The target is a dienelactone hydrolase domain-containing protein from Alphaproteobacteria.

Target sequence: MGFAAHLPASGEVMVVGYSSGAIFAEALLSIVPERFAGAVLLRPEPLSSNFRFPGMPAKPILIVAGKHDERRRHDDAAVLTQQLKKAGAVVSLHVVDAGHGWAGRNTDVTLARSCLATVATDQRALLA

Starting minibinder: MKKIHEYIAYDLESAIKALDKVKDGDLNFIVINGKNPNGISKEEAEEEKREFKEFVRKMKEGLQ

Predicted starting complex, target first:
Amino acid sequence: MGFAAHLPASGEVMVVGYSSGAIFAEALLSIVPERFAGAVLLRPEPLSSNFRFPGMPAKPILIVAGKHDERRRHDDAAVLTQQLKKAGAVVSLHVVDAGHGWAGRNTDVTLARSCLATVATDQRALLA
Amino acid sequence: MKKIHEYIAYDLESAIKALDKVKDGDLNFIVINGKNPNGISKEEAEEEKREFKEFVRKMKEGLQ
């Protein structure tokens, strides 16, 4: 049982990465996890098949995968999800009806915004 | 939250530099579109940048 890592006195920082940017966001999470209150990873893939993230107890992470994404392996999102869960993150995985590009009807936007709003609310409650 | 700051980066180095610019006491987003331009046309790359910026704008709407 662990509390979430305490953030520095700096402002709340979220990383949001798309495609290769999601891979870069994973790299940042692996190097300086304490700098981020959470992450949104859109169309990600694992850094490697057996990658081990540093501890991130209770860190909220959203993964949005495309059901028909020809640029990702079918199990990429599930593998990444388990890697992050092993590090203690709270991972939400959504598989949307899209390829590598954006899903219709602002689905990716809606999911990302909901995640960010939840994290902003939780940060206020934690700091109070 | 009084202010929201966004930092859009298109590579890892720029994203790392953005961490030095975050504003204490505010909400900060480091937003990375690392889609590799290799293998796509210049026109496709510019369209993806426009779509990504629109995604970021829409994502910010409604945050408080």
């Amino acid at each position: 049982m662990g509390f979430a890592a305490h953030l520095p006195a700096s402002g709340e920082v979220m990383v949001v990465g798309y495609s290769s940017g999601a891979i870069f966001a994973e790299a940042l999470l692996s190097i300086v996890p304490e700098r981020f209150a959470g992450a949104v990873l859109l169309r990600p893939e694992p850094l490697s098949s057996n990658f081990r993230f540093p501890g991130m107890p209770a860190k909220p992470i959203l993964i949005v995968a495309g059901k028909h994404d020809e640029r990702r392996r079918h199990d990429d999102a599930a593998v990444l999800t388990q890697q992050l869960k092993k590090a203690g993150a709270v991972v939400s995985l959504h598989v949307v009806d899209a390829g590598h590009g954006w899903a219709g009807r602002n689905t990716d936007v809606t999911l990302a915004r909901s995640c960010l709003a939840t994290v902003a609310t939780d940060q206020r409650a934690l700091l109070a | 939250m009084k202010k929201i700051h966004e930092y859009i980066a298109y590579d890892l180095e720029s994203a790392i530099k953005a961490l030095d610019k975050v504003k204490d006491g505010d909400l900060n987003f480091i937003v990375i579109n690392g889609k590799n331009p290799n293998g796509i046309s210049k026109e496709e790359a510019e369209e993806e940048k426009r779509e990504f910026k629109e995604f970021v704008r829409k994502m910010k709407e409604g945050l408080q």

Nothing here is measured in a lab: every structure and every effect on binding is a computer prediction.

## K23Y+F52K+L63M

Q: How does predicted binding shift, if at all, with K23Y+F52K+L63M?

A: It shifts downward, with no reliable placement on the target. In the parent sequence, loop residue Lys23 makes no lasting contact, while the second helix rests Phe52 against the target's Tyr18 and Trp102, and Leu63 against its Leu116 and Ala117. A charge among aromatic rings is a plausible culprit, but the three substitutions cannot be separated.

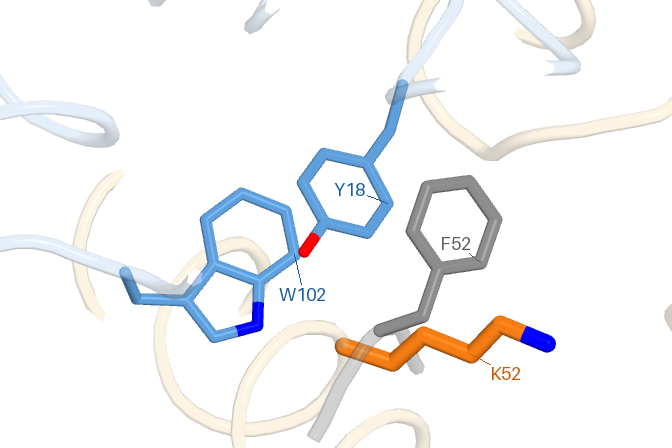
F52K overlaid on the parent's pose near Tyr18 and Trp102, with the old side chain gray, the new one orange and target residues blue. Each close-up shows one of several predicted models, with close polar atoms joined by dashes; the text goes by what most predictions agree on, which may be fewer bonds.

## L12V+N28Y+L63E

Q: Does L12V+N28Y+L63E at least match the parent sequence in predicted binding?

A: Yes, it far surpasses it and becomes the parent sequence. In the first helix, Val12 keeps leucine's contacts with the target's Phe24 and Leu28 and adds Ile31. In the second strand, Tyr28 only grazes target Val13 and Met14, giving up asparagine's backbone hydrogen bonds. Glu63 loses its grip on the target.

Elsewhere, binder Asp20 gains a salt bridge to Arg35, Glu44 meets Arg71, and Glu48 hydrogen-bonds to Ser19. The binder seems to resettle, though this variant cannot show which substitution is responsible.

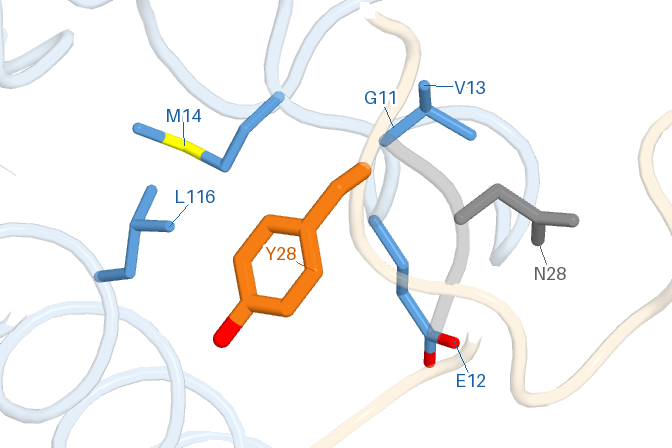
N28Y beside the target's Glu12, Val13 and Met14.

## F52M

Q: Which is predicted to bind more strongly, F52M or the parent sequence?

A: Neither; they look equivalent, so Phe52 stays. This helix position now lies against the target's Val16 and Tyr18, and methionine keeps only Val16. Another nonpolar side chain apparently suffices in this parent.

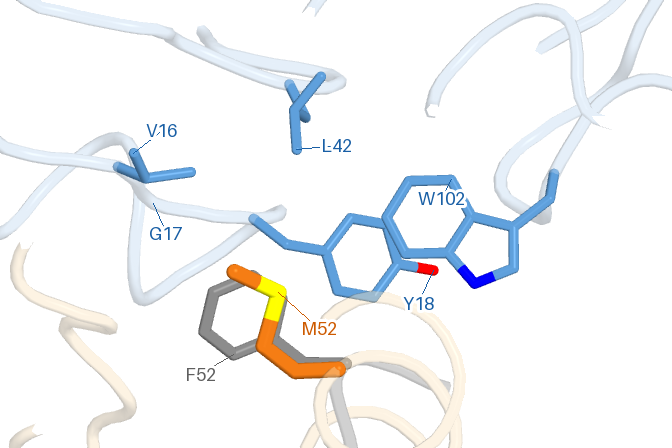
F52M near the target's Val16, Tyr18 and Trp102.

## E44W

Q: Does E44W raise predicted binding?

A: It doesn't; binding is essentially flat, and Glu44 stays. Both residues lean from the second helix onto the target's Arg71. Aromatic rings can pair well with arginine, which may explain why the negative charge is dispensable.

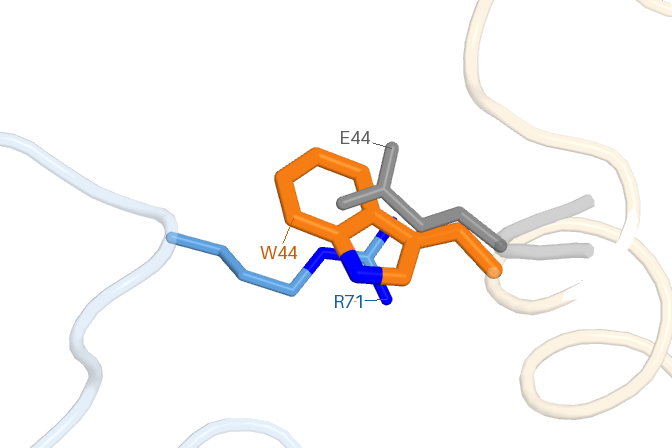
E44W beside the target's Arg71.

## F52E

Q: Does predicted binding drop with F52E?

A: Yes, sharply, and the variant is discarded. Phe52 sits against the target's Val16 and Tyr18, whereas with glutamate no dependable complex emerges. Burying a charge on this nonpolar patch is probably too costly, which also fits the earlier variant containing lysine.

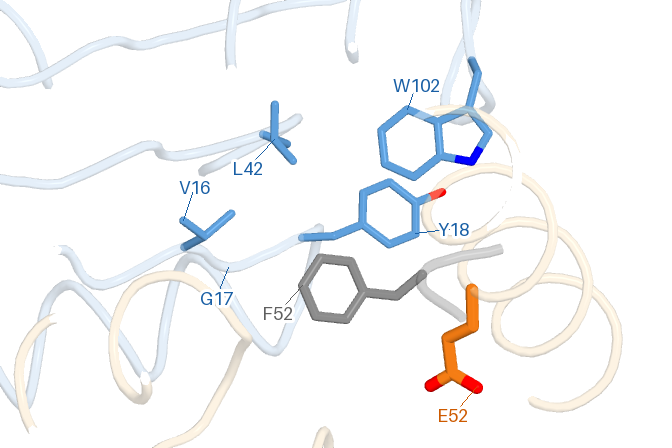
F52E overlaid on the parent's pose near the target's Val16, Tyr18 and Trp102.

## Y28N

Q: Which way, if any, does Y28N move predicted binding?

A: Steeply downward, so Tyr28 stays. Asparagine restores this strand position's backbone hydrogen bonds to the target's Glu12 and Met14, while binder Val12 loses Phe24. The reversal shows that tyrosine matters in this parent, although its light contacts don't explain why. It may favor a better alignment of the binder's strand.

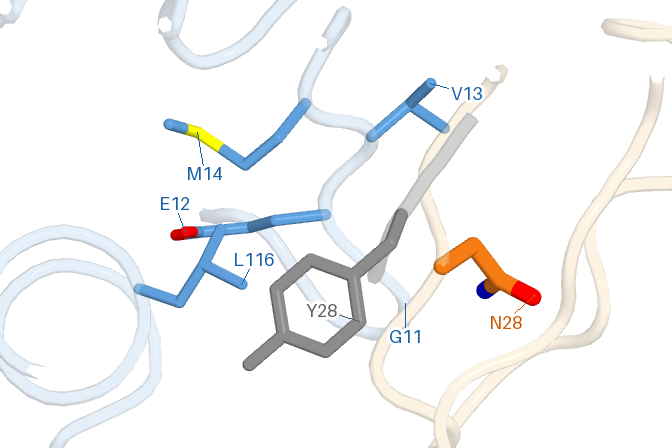
Y28N beside the target's Glu12, Val13 and Met14.

## E44K

Q: Is E44K expected to bind at least as well as the parent sequence?

A: No, it falls far short and is dropped. Unlike glutamate or tryptophan, lysine does not stay against the target's Arg71. One helical turn away, binder Glu48 also loses its hydrogen bonds to Ser19 and Ser20. Repulsion between positive charges likely displaces this part of the helix.

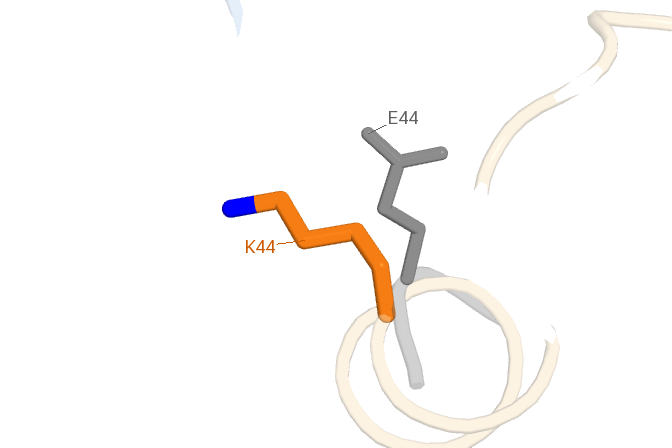
E44K with the old binder overlaid on the new pose, and no target residue near enough to draw.

## E51P

Q: How does E51P rank against the parent sequence?

A: The parent is predicted to bind far more strongly and is kept. Binder Glu51 touches the target's Tyr18 and Trp102, hydrogen-bonding to the latter; the proline variant has no trustworthy pose. Proline removes the carboxylate and probably distorts the second helix too.

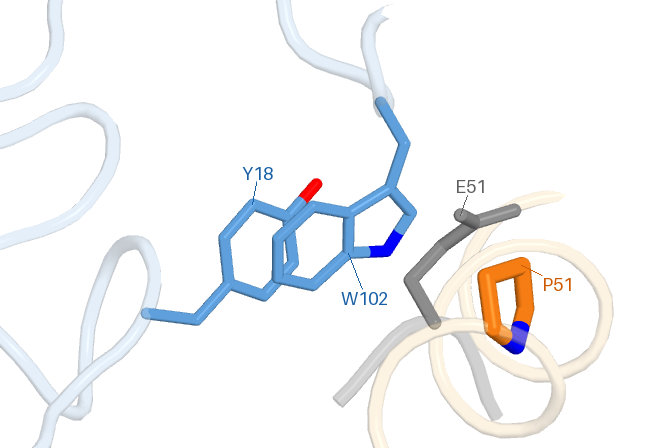
E51P near the target's Tyr18 and Trp102.

## I32P

Q: Does I32P strengthen predicted binding?

A: It does, and this variant becomes the parent sequence. Ile32, in the loop after the second strand, has by now lost its starting contacts, and proline just brushes the target's Tyr18 and Ser20. Binder Tyr7 also gains contact with Phe24. Proline's rigidity may steady the loop, since its own contacts explain little.

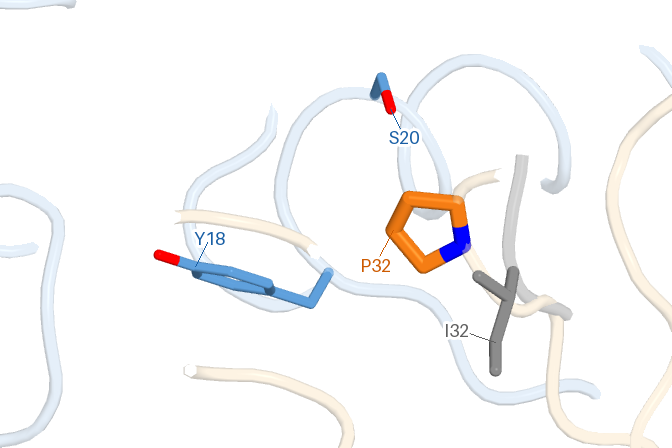
I32P near the target's Tyr18 and Ser20.

## F52M with Pro32

Q: Does predicted binding fall when F52M is made in the Pro32 parent?

A: Yes, it falls, so Phe52 stays. Methionine keeps the target's Tyr18 and adds Val16, but neighboring binder Phe55 loses Ala112. That loss may contribute, though the contacts give no clear explanation. A substitution tolerated in one parent can be costly in another.

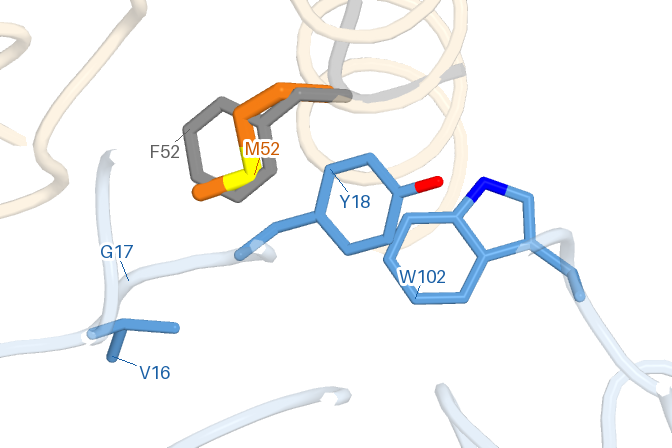
F52M near the target's Val16, Tyr18 and Trp102.

## A15Y+L19E+K60M

Q: What happens to predicted binding with A15Y+L19E+K60M?

A: It plunges, leaving no credible pose, and the variant is set aside. In the parent's first helix, Ala15 fits against the target's Phe24 and Leu28, and Leu19 against Arg35 and Phe36. Lys60, in the second helix, skims Arg113. Tyrosine may crowd alanine's space and glutamate may spoil leucine's nonpolar packing, but neither is tested alone.

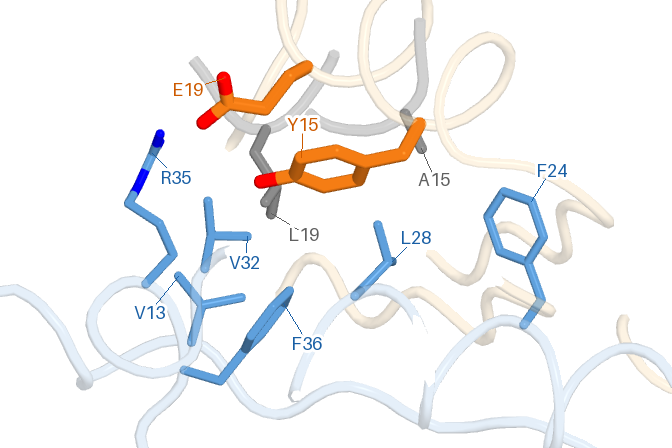
L19E and A15Y overlaid on the parent's pose near the target's Phe24, Leu28, Arg35 and Phe36.

## I30H

Q: Does I30H keep up with the parent sequence in predicted binding?

A: No, it falls well behind, so Ile30 stays. From the second strand, isoleucine nestles among the target's Val15, Gly21 and Phe24 while its backbone pairs with Val16. Histidine holds none of these contacts, suggesting that a polar ring suits this nonpolar pocket poorly.

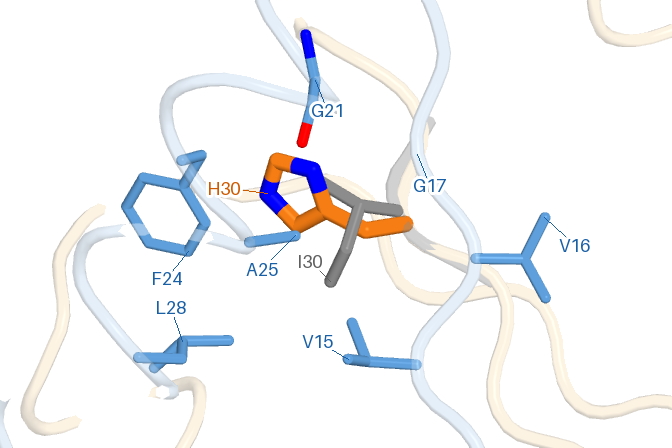
I30H among the target's Val15, Val16, Gly21 and Phe24.

## I16M+I30F+E48A

Q: Which has the stronger predicted binding, I16M+I30F+E48A or the parent sequence?

A: The parent, by a wide margin, so it is retained. In the first helix, Met16 trades the target's Val32 for Leu28 and Ile31. Phe30 keeps isoleucine's contacts and adds Ala25 and Leu28, but binder Tyr7 and Ala15 lose Phe24. Ala48 forfeits glutamate's hydrogen bonds to Ser19 and Ser20 and its salt bridge to Arg71. Lost polar bonds or crowding could each be responsible.

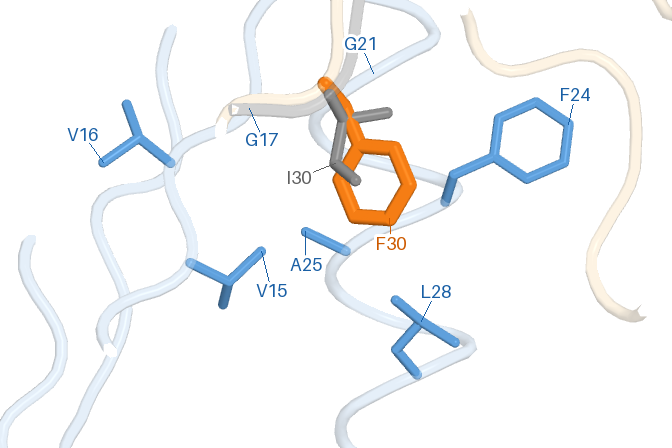
I30F among the target's Val15, Phe24, Ala25 and Leu28.

## F52L

Q: Does F52L improve predicted binding?

A: It doesn't; binding is about level, and Phe52 stays. Leucine rests on the target's Tyr18 just as phenylalanine does. An aromatic ring therefore seems optional, though methionine's mixed results suggest that nonpolar side chains are not fully interchangeable.

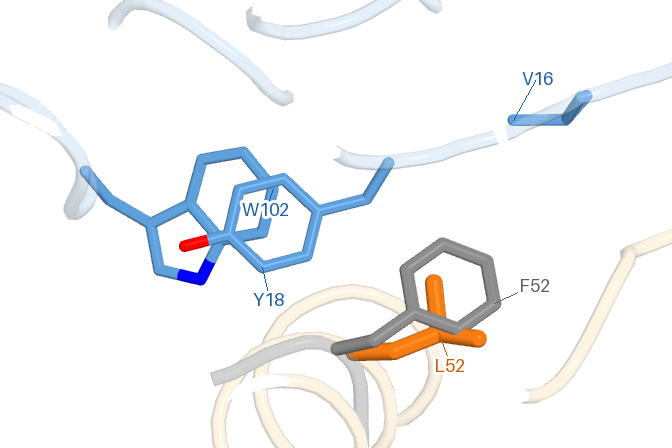
F52L near the target's Val16, Tyr18 and Trp102.

## K2R

Q: Does predicted binding drop with K2R?

A: No, it climbs, and Arg2 joins the parent sequence. At the binder's N-terminus, lysine makes only glancing contact with the target's Leu116 and Ala120. Arginine lies against both and hydrogen-bonds to the Leu116 backbone. With charge unchanged, the gain likely comes from its longer reach and broad hydrogen-bonding tip.

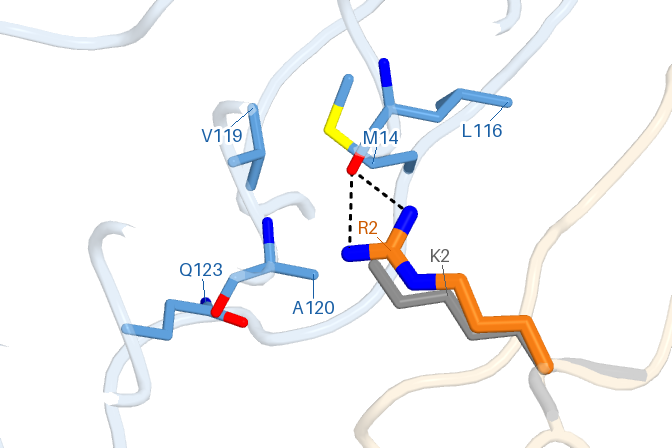
K2R beside the target's Leu116 and Ala120.

## F29K

Q: How does predicted binding respond to F29K?

A: It shifts sharply downward, so Phe29 stays. This second-strand ring sits on the target's Val16, which lysine scarcely reaches. Binder Arg2 also loses its hydrogen bond to Leu116, and Val12 loses Leu28. These distant changes suggest that the ring helps support the binder's whole arrangement.

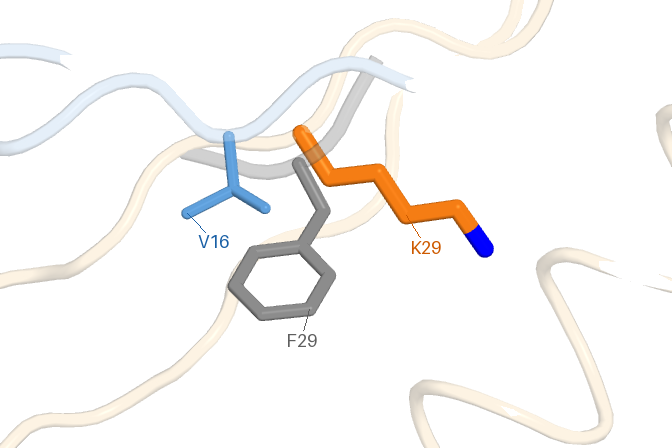
F29K beside the target's Val16.

## What this target wants

The best design carries K2R+L12V+N28Y+I32P+L63E and is predicted to bind far better than the starting minibinder.

Final sequence: MRKIHEYIAYDVESAIKALDKVKDGDLYFIVPNGKNPNGISKEEAEEEKREFKEFVRKMKEGEQ

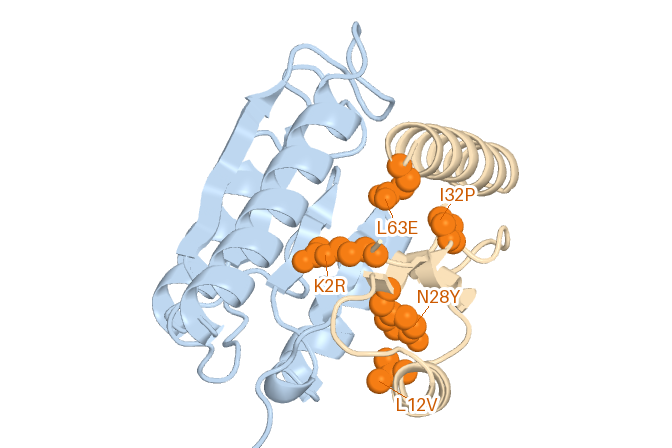
The final complex, with the target pale blue, the binder pale orange and side chains that differ from the start as orange spheres.

The predictions favor a binder strand that pairs with the target's backbone at Met14 and Val16, carrying Tyr28, Phe29 and Ile30, with proline in the following loop. Nonpolar binder residues surround it: Val12 and Ala15 cover the target's Phe24 and Leu28, Leu19 meets Phe36, and phenylalanine or leucine at position 52 rests on Tyr18. Binder Phe55 and Met59, never varied, cover Val109 and Ala112.

Polar contacts complete the modelled interface. Binder Glu48 engages Ser19, Ser20 and Arg71, Glu51 bonds to Trp102, Asp20 pairs with Arg35, and Arg2 reaches the Leu116 backbone. Position 44, facing Arg71, accepts glutamate or tryptophan.

The predictions disfavor charge at binder positions 29 and 52, histidine at 30, asparagine at 28, lysine at 44 and proline within the helix at 51.